The target is the alkaline-shock protein from Clostridia.

Target sequence: MENNNNLGQVKISNDVIVTIAGLAALEVEGVETITSLTDKLLKNNGVKIQIEDGKVTLDVVITVEYGMSIPDVSSKVQENVKNTVETMTGLEVSQVNIQVQEISFKKEREEKELAKQAKKEEAKLAKQAKKEEARQTTK

Starting minibinder sequence: GNYPFPPPIRVDLEGDLEDIRLVRDQLLEEVKYLPEGVDYTMEFVPKGKRARLVADFYREPEENN

Modelled complex:
């Protein structure tokens, strides 16, 4: 459909578009939402926007959880950011560039701690079983 | 023609050598299963107890003329 005038066009600030893109990126499983780097990046540094010839290019910096597939998480961020920005703003997003600048080992550290506790509990139960076996032998 | 989504995807990490080595090793396994038409470059640069890993994932251009 031809655009005869300014019908249906909404001027949306770059700050709003950047905010939408950032929130969409954080929705993706495997993108770490709270880190010291994330706090620094939320000071207007985690998403960059360029608009050329009526098309939006977004550069999105993310932290990915260790163990997640970096290509898969990054592709999902590209899809969700594009879809969310286009749906909410009506603008055409021609490109979403993903840069993974940090890997979070927070989940890996938590899983190691849980495994350590489980192994410690298993050893404790094994000691108790040996004690009960020895008691039965004595009696 | 147009270069469709995705990629590009860029990994640009700096950090502790052993942490970055683990990420490199994970990526090396993952690139064995990239979708058709997707290629990559990867550079791992150790520097003392730290390292930098740069990897780019991109879609190959359309077929030959």
């Amino acid at each position: 459909m031809e655009n005869n005038n300014n019908l249906g066009q909404v001027k949306i600030s770059n700050d709003v578009i950047v905010t939408i893109a950032g929130l969409a990126a954080l929705e993706v499983e495997g993108v770490e939402t709270i880190t010291s780097l994330t706090d620094k990046l939320l000071k207007n540094n985690g998403v960059k926007i360029q608009i050329e010839d009526g098309k939006v290019t977004l550069d999105v910096v993310i932290t990915v959880e260790y163990g997640m597939s970096i290509p898969d998480v990054s592709s999902k961020v590209q899809e969700n950011v594009k879809n969310t920005v286009e749906t909410m703003t009506g603008l055409e997003v021609s490109q979403v560039n993903i840069q993974v600048q940090e890997i979070s080992f927070k989940k890996e550290r938590e899983e190691k701690e849980l495994a350590k506790q489980a192994k410690k509990e298993e050893a404790k139960l094994a000691k108790q079983a040996k004690k009960e076996e020895a008691r039965q032998t004595t009696k | 023609g147009n270069y469709p989504f995705p990629p590009p995807i860029r990994v640009d990490l700096e950090g502790d050598l052993e942490d970055i080595r683990l990420v490199r090793d994970q990526l090396l396994e993952e690139v064995k299963y990239l979708p058709e038409g997707v290629d990559y470059t990867m550079e791992f640069v150790p520097k003392g107890k730290r390292a930098r890993l740069v990897a780019d994932f991109y879609r190959e251009p359309e077929e030959n003329n």

All structures and binding effects described here are computational predictions, not measurements.

The first variant changes L to Y at position 27, in the binder's first helix. It is predicted to bind the target far less avidly than the starting design. L27 rests against the target's I70 and P71, a nonpolar patch well suited to leucine. With tyrosine there, the binder cannot be placed reliably on the target, perhaps because the larger ring and its hydroxyl do not fit. The starting sequence remains the working design.

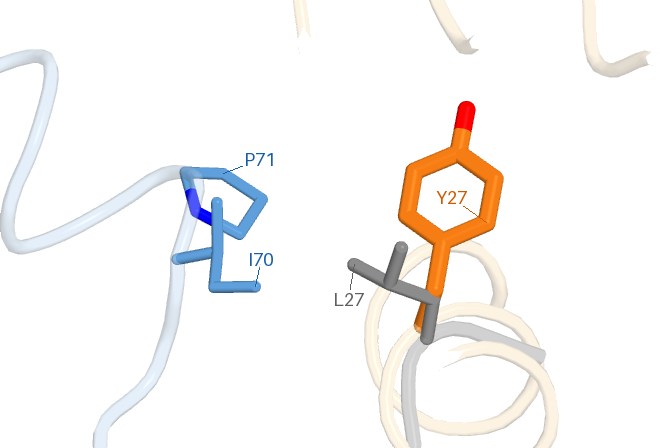
L to Y at position 27, with the old side chain in gray, the new one in orange and target residues I70 and P71 in blue. Each close-up shows one of several predicted models, with close polar atoms joined by dashes; the discussion ignores those that don't recur across predictions.

In the same helix, D to I at position 19 is paired with V to W at position 23. As a result, predicted affinity falls sharply. The binder's D19 normally lies against the target's F105, and V23 against I103. The variant yields no dependable model of the complex, so neither mutation can be singled out, and both are dropped.

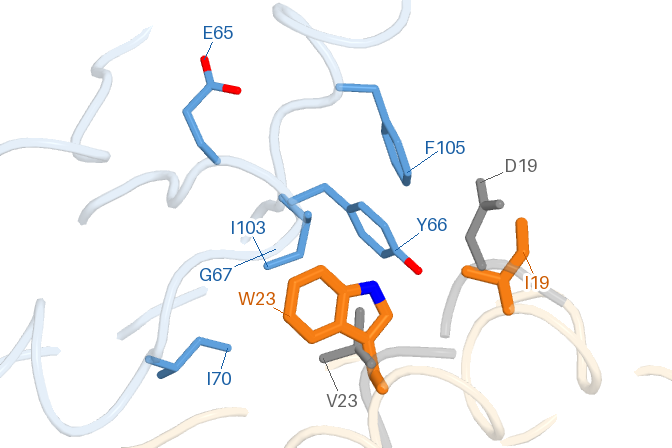
D to I at position 19 and V to W at position 23, near target residues including Y66, I103 and F105.

Introduced into the working design, D to Y at position 12 and V to F at position 23 produce a large loss in predicted binding. D12, in the binder's first strand, touches the target's Q99 and shares a backbone hydrogen bond with V100. The bound arrangement is again uncertain, and the pair is discarded. Like the previous variant, this one puts an aromatic ring where a compact valine meets the target's I103.

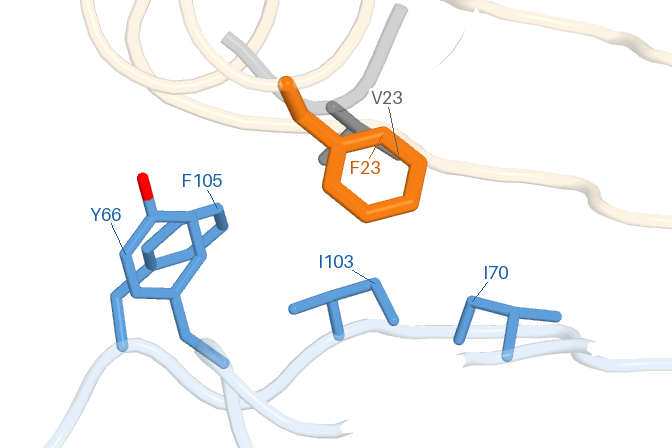
V to F at position 23, with target residues Y66, I70, I103 and F105.

On its own, D to Y at position 12 is predicted to leave binding essentially unchanged. Tyrosine keeps the contact with the target's Q99 and the bond to V100, which needs no particular side chain. The mutation is not kept, but it points to F23 as the cause of the preceding loss, plausibly through crowding.

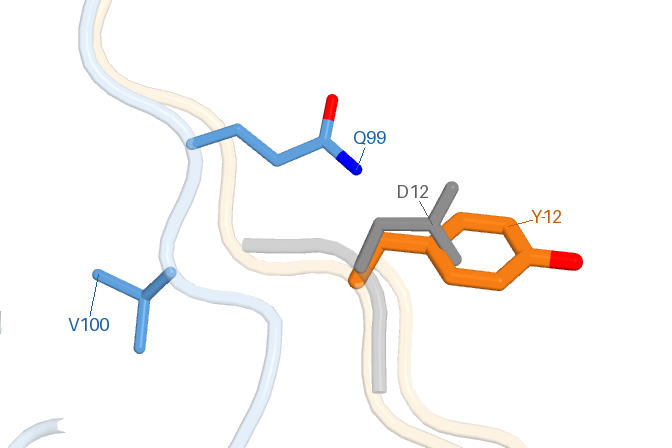
D to Y at position 12, beside target residues Q99 and V100.

Next come D to L at position 12 and V to P at position 23. For modelled binding, the pair is inconsequential, and the working design stays as it is. L12 makes the same contacts as aspartate, while P23 still meets the target's I103 and also reaches Y66. Proline is usually awkward in a helix, so its tolerance here suggests that small size matters most at position 23.

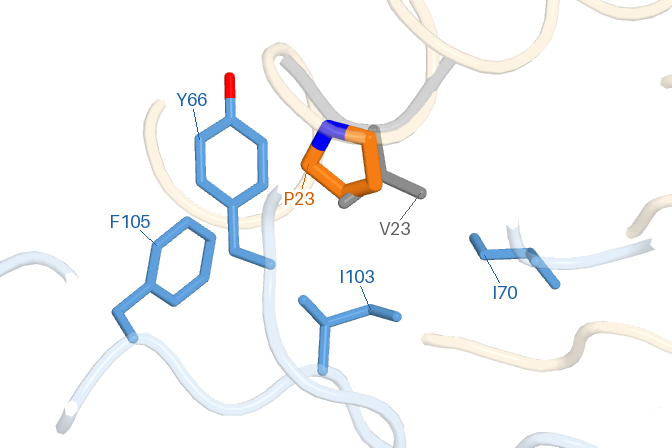
V to P at position 23, among target residues Y66, I70, I103 and F105.

The variant with P to T at position 8, in the first strand, is predicted to bind more avidly than the working design. P8 offers a hydrogen bond from its backbone to the target's Q78. Threonine keeps it, bonds to Q78 through its side chain too, and pairs its backbone with that of the target's I98. Unlike proline, threonine has both a backbone NH and a hydroxyl, which probably lets it extend the pairing between binder and target strands. T8 joins the working design.

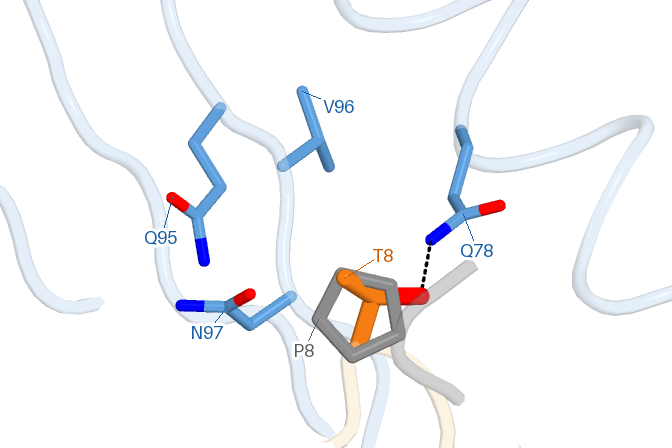
P to T at position 8, with target residues Q78, Q95, V96 and N97.

With I to L at position 9 and R to M at position 10, computed affinity holds. L9 stays on the target's S74 but trades Q78 for I98, and M10 keeps the backbone bonds to I98 and V100 while adding contact with Q99. Elsewhere, the binder's T8 swaps its bonds to Q78 for one to N97, Y3 reaches the target's S75, and F57 leaves P71. Gains and losses seem to cancel, and neither mutation is retained.

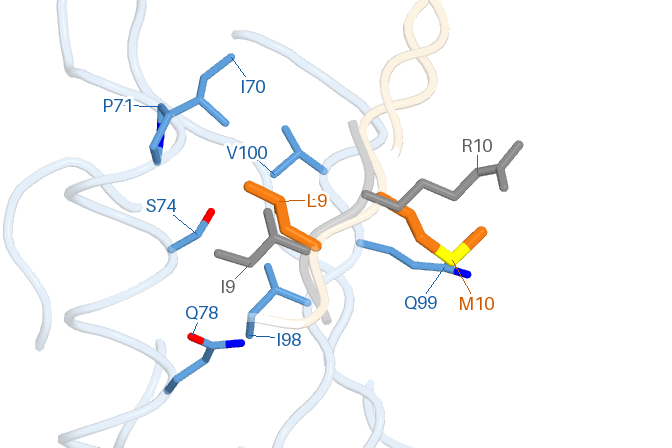
I to L at position 9 and R to M at position 10, with target residues including S74, Q78, I98 and Q99.

Placed in the working design, R to T at position 59 produces no net change in predicted binding. This loop position makes no lasting contact with the target as either residue, which likely explains why removing its charge matters so little. R59 stays.

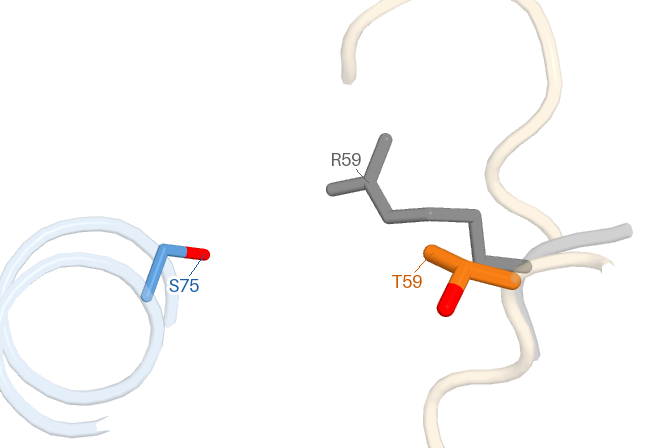
R to T at position 59, shown with target residue S75.

Together, I to N at position 9 and D to M at position 19 are predicted to weaken binding greatly. I9 sits against the target's S74 and Q78, whereas asparagine only grazes these residues and I98. M19 preserves the contact with F105, though the binder's Q26 loses a hydrogen bond to the backbone of G67. Lost nonpolar packing at position 9 is a plausible cause, but the two mutations are not separated. Both are set aside.

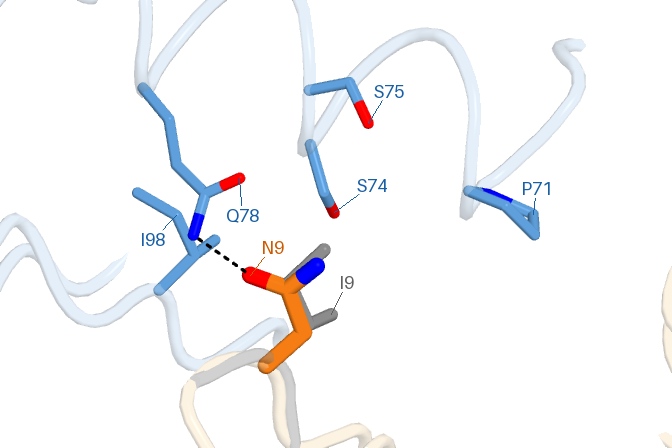
I to N at position 9, facing target residues P71, S74, S75, Q78 and I98.

Another variant combines L to V at position 13 with L to K at position 27. For predicted binding, this is harmful, and it is not adopted. V13, in the first strand, still covers the target's Q101, E102 and I103 and also touches V100. K27, however, gives up leucine's hold on I70 and P71. The contacts suggest that a charged side chain suits this nonpolar patch poorly, although V13 may contribute.

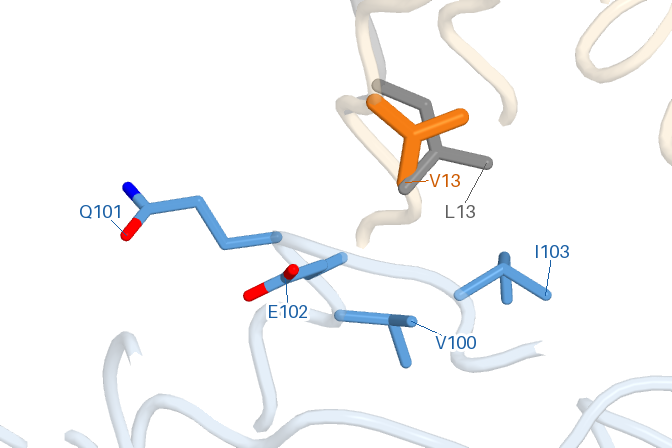
L to V at position 13, along target residues V100, Q101, E102 and I103.

The variant carrying R to T at position 10 and L to R at position 22 is expected to bind more avidly than the working design. T10 maintains the strand pairing and adds a side-chain hydrogen bond to the backbone of the target's I98. In the helix, R22 keeps leucine's contact with Y66, reaches F105 and forms a salt bridge with the target's E108. Arginine's long stem can lie against aromatic rings while its tip finds an acid. These gains apparently outweigh the nearby positive charge of the target's K112 and the lost contact between the binder's L27 and I70. Both mutations are carried forward, their separate shares unknown.

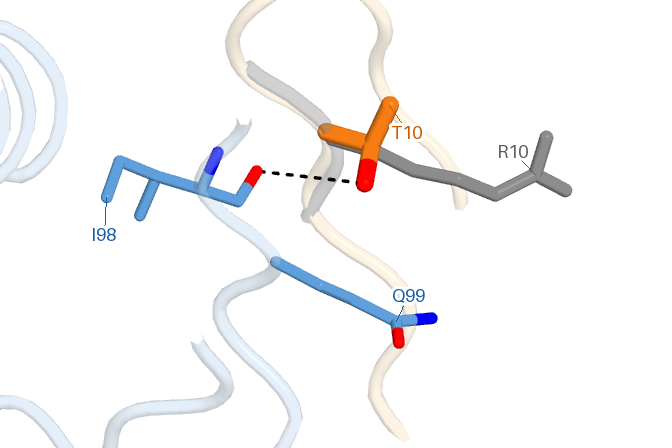
R to T at position 10, next to target residues I98 and Q99.

After a change of D to S at position 19, predicted affinity holds steady. Serine lies against the target's F105 as aspartate does, so the negative charge appears dispensable. The working design keeps D19.

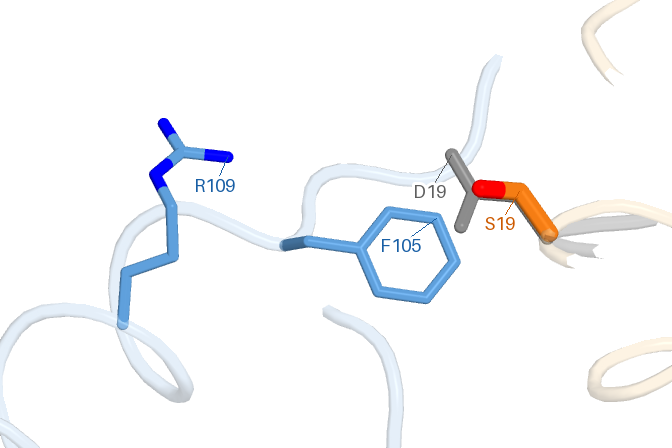
D to S at position 19, with target residues F105 and R109.

Introducing T to K at position 8 and Q to G at position 26 produces a loss in modelled binding. K8 still pairs with the target's I98 and gains a backbone bond to N97, but the bonds to Q78 disappear. Glycine has no side chain to replace glutamine's hydrogen bonds to the backbone of the target's G67 and M68, and it may also loosen the helix. Either mutation could be responsible, and neither is kept.

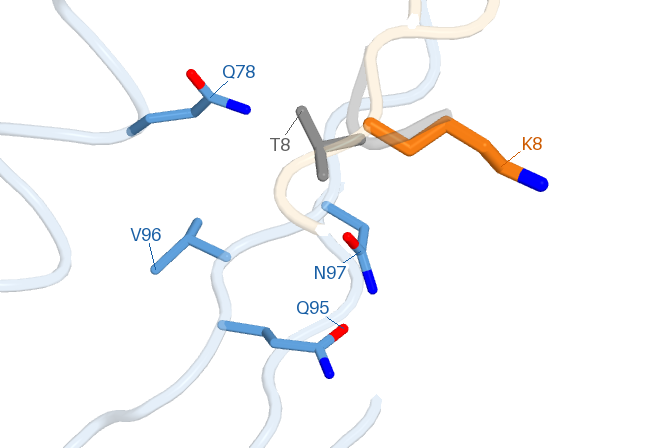
T to K at position 8, near target residues Q78, Q95, V96 and N97.

The combination of P to E at position 7 and I to E at position 9 is predicted to weaken binding severely. Position 7, in a loop, only brushes the target before and after. E9 touches the target's S74 and hydrogen bonds to it but no longer rests on Q78, and the binder's T8 loses its backbone bond to Q78 as well. Although E7 cannot be cleared, this again suggests that position 9 needs a nonpolar side chain. The working design is unchanged.

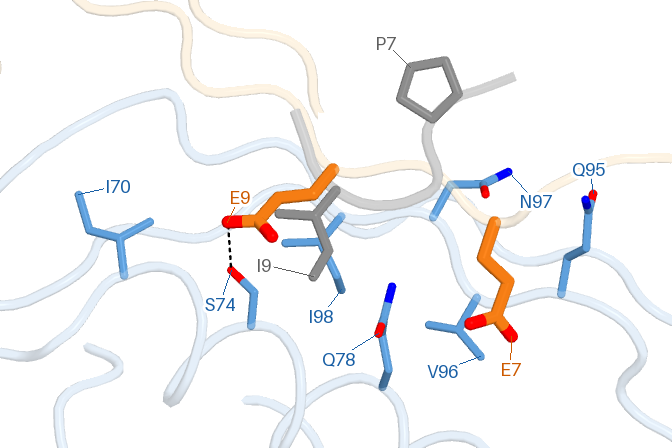
P to E at position 7 and I to E at position 9, with target residues including S74, Q78, N97 and I98.

For computed binding, D to P at position 19 is very harmful. Proline still touches the target's F105, and the modest shifts elsewhere, including loss of the bond from the binder's T10 side chain to I98, do not explain so large a drop. Proline may distort the helix here in a way it does not at position 23. The mutation is dropped.

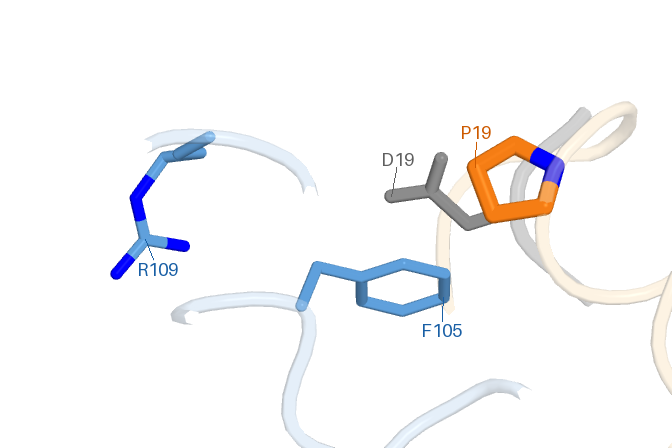
D to P at position 19, beside target residues F105 and R109.

The variant with E to Q at position 30 and A to V at position 55 is predicted to bind more avidly than the working design. In the helix, E30 touches the target's S69 and bonds to the backbone of I70. Q30 keeps both contacts, bonds to the backbone of M68 and meets P71, perhaps because its amide can donate hydrogen bonds as well as accept them. Nearby, the binder's Q26 trades its bond to M68 for one to Y66, and L27 shifts from P71 to I70. V55, in the third strand, makes no persistent target contact, though it could act through the binder's fold. Both mutations are kept.

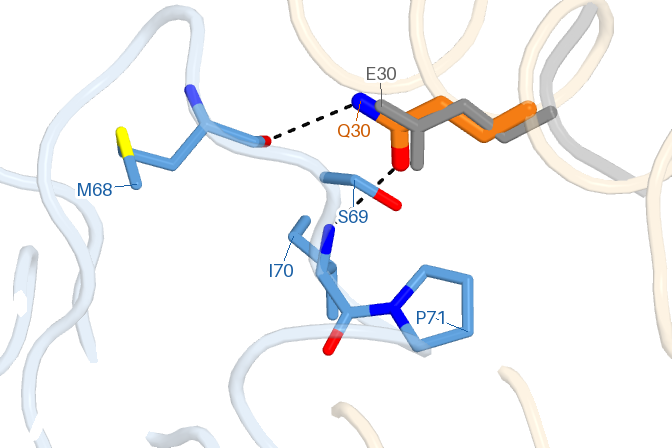
E to Q at position 30, with target residues M68, S69, I70 and P71.

That variant is the best design overall. It carries T8, T10, R22, Q30 and V55, has a confidently modelled interface, and is predicted to bind far better than the starting design.

Final sequence: GNYPFPPTITVDLEGDLEDIRRVRDQLLEQVKYLPEGVDYTMEFVPKGKRARLVVDFYREPEENN

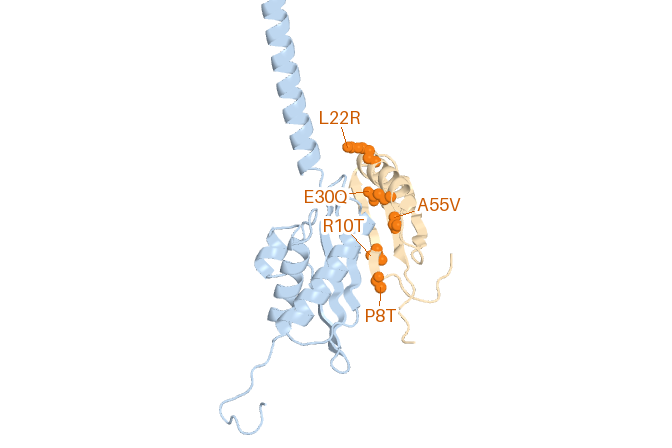
The final complex, with the target in pale blue, the binder in pale orange and the side chains that differ from the start as orange spheres.

Against this target, the predictions favor a binder strand that pairs with the backbone of I98 and V100 through positions 8, 10 and 12. Threonine suits position 8, where it also bonds to the target's Q78, and is part of a favorable pair at 10. Position 12 accepts varied side chains. Position 9 appears to need isoleucine or leucine, and the nonpolar V11 and L13 cover the target from V100 to I103.

Along the binder's helix, the predictions favor a compact residue at 23 against the target's Y66 and I103, and leucine at 27 by I70, with the binder's L34 and F57 covering P71. Polar contacts surround this core: arginine at 22 reaches the target's E108, and glutamines at 26 and 30 hydrogen bond to the stretch from Y66 to I70.

The clearest things to avoid are tyrosine at 27, proline at 19 and aromatic bulk at 23. Paired mutations also argue, less directly, against polar or charged residues at 9, lysine at 8 or 27, and glycine at 26.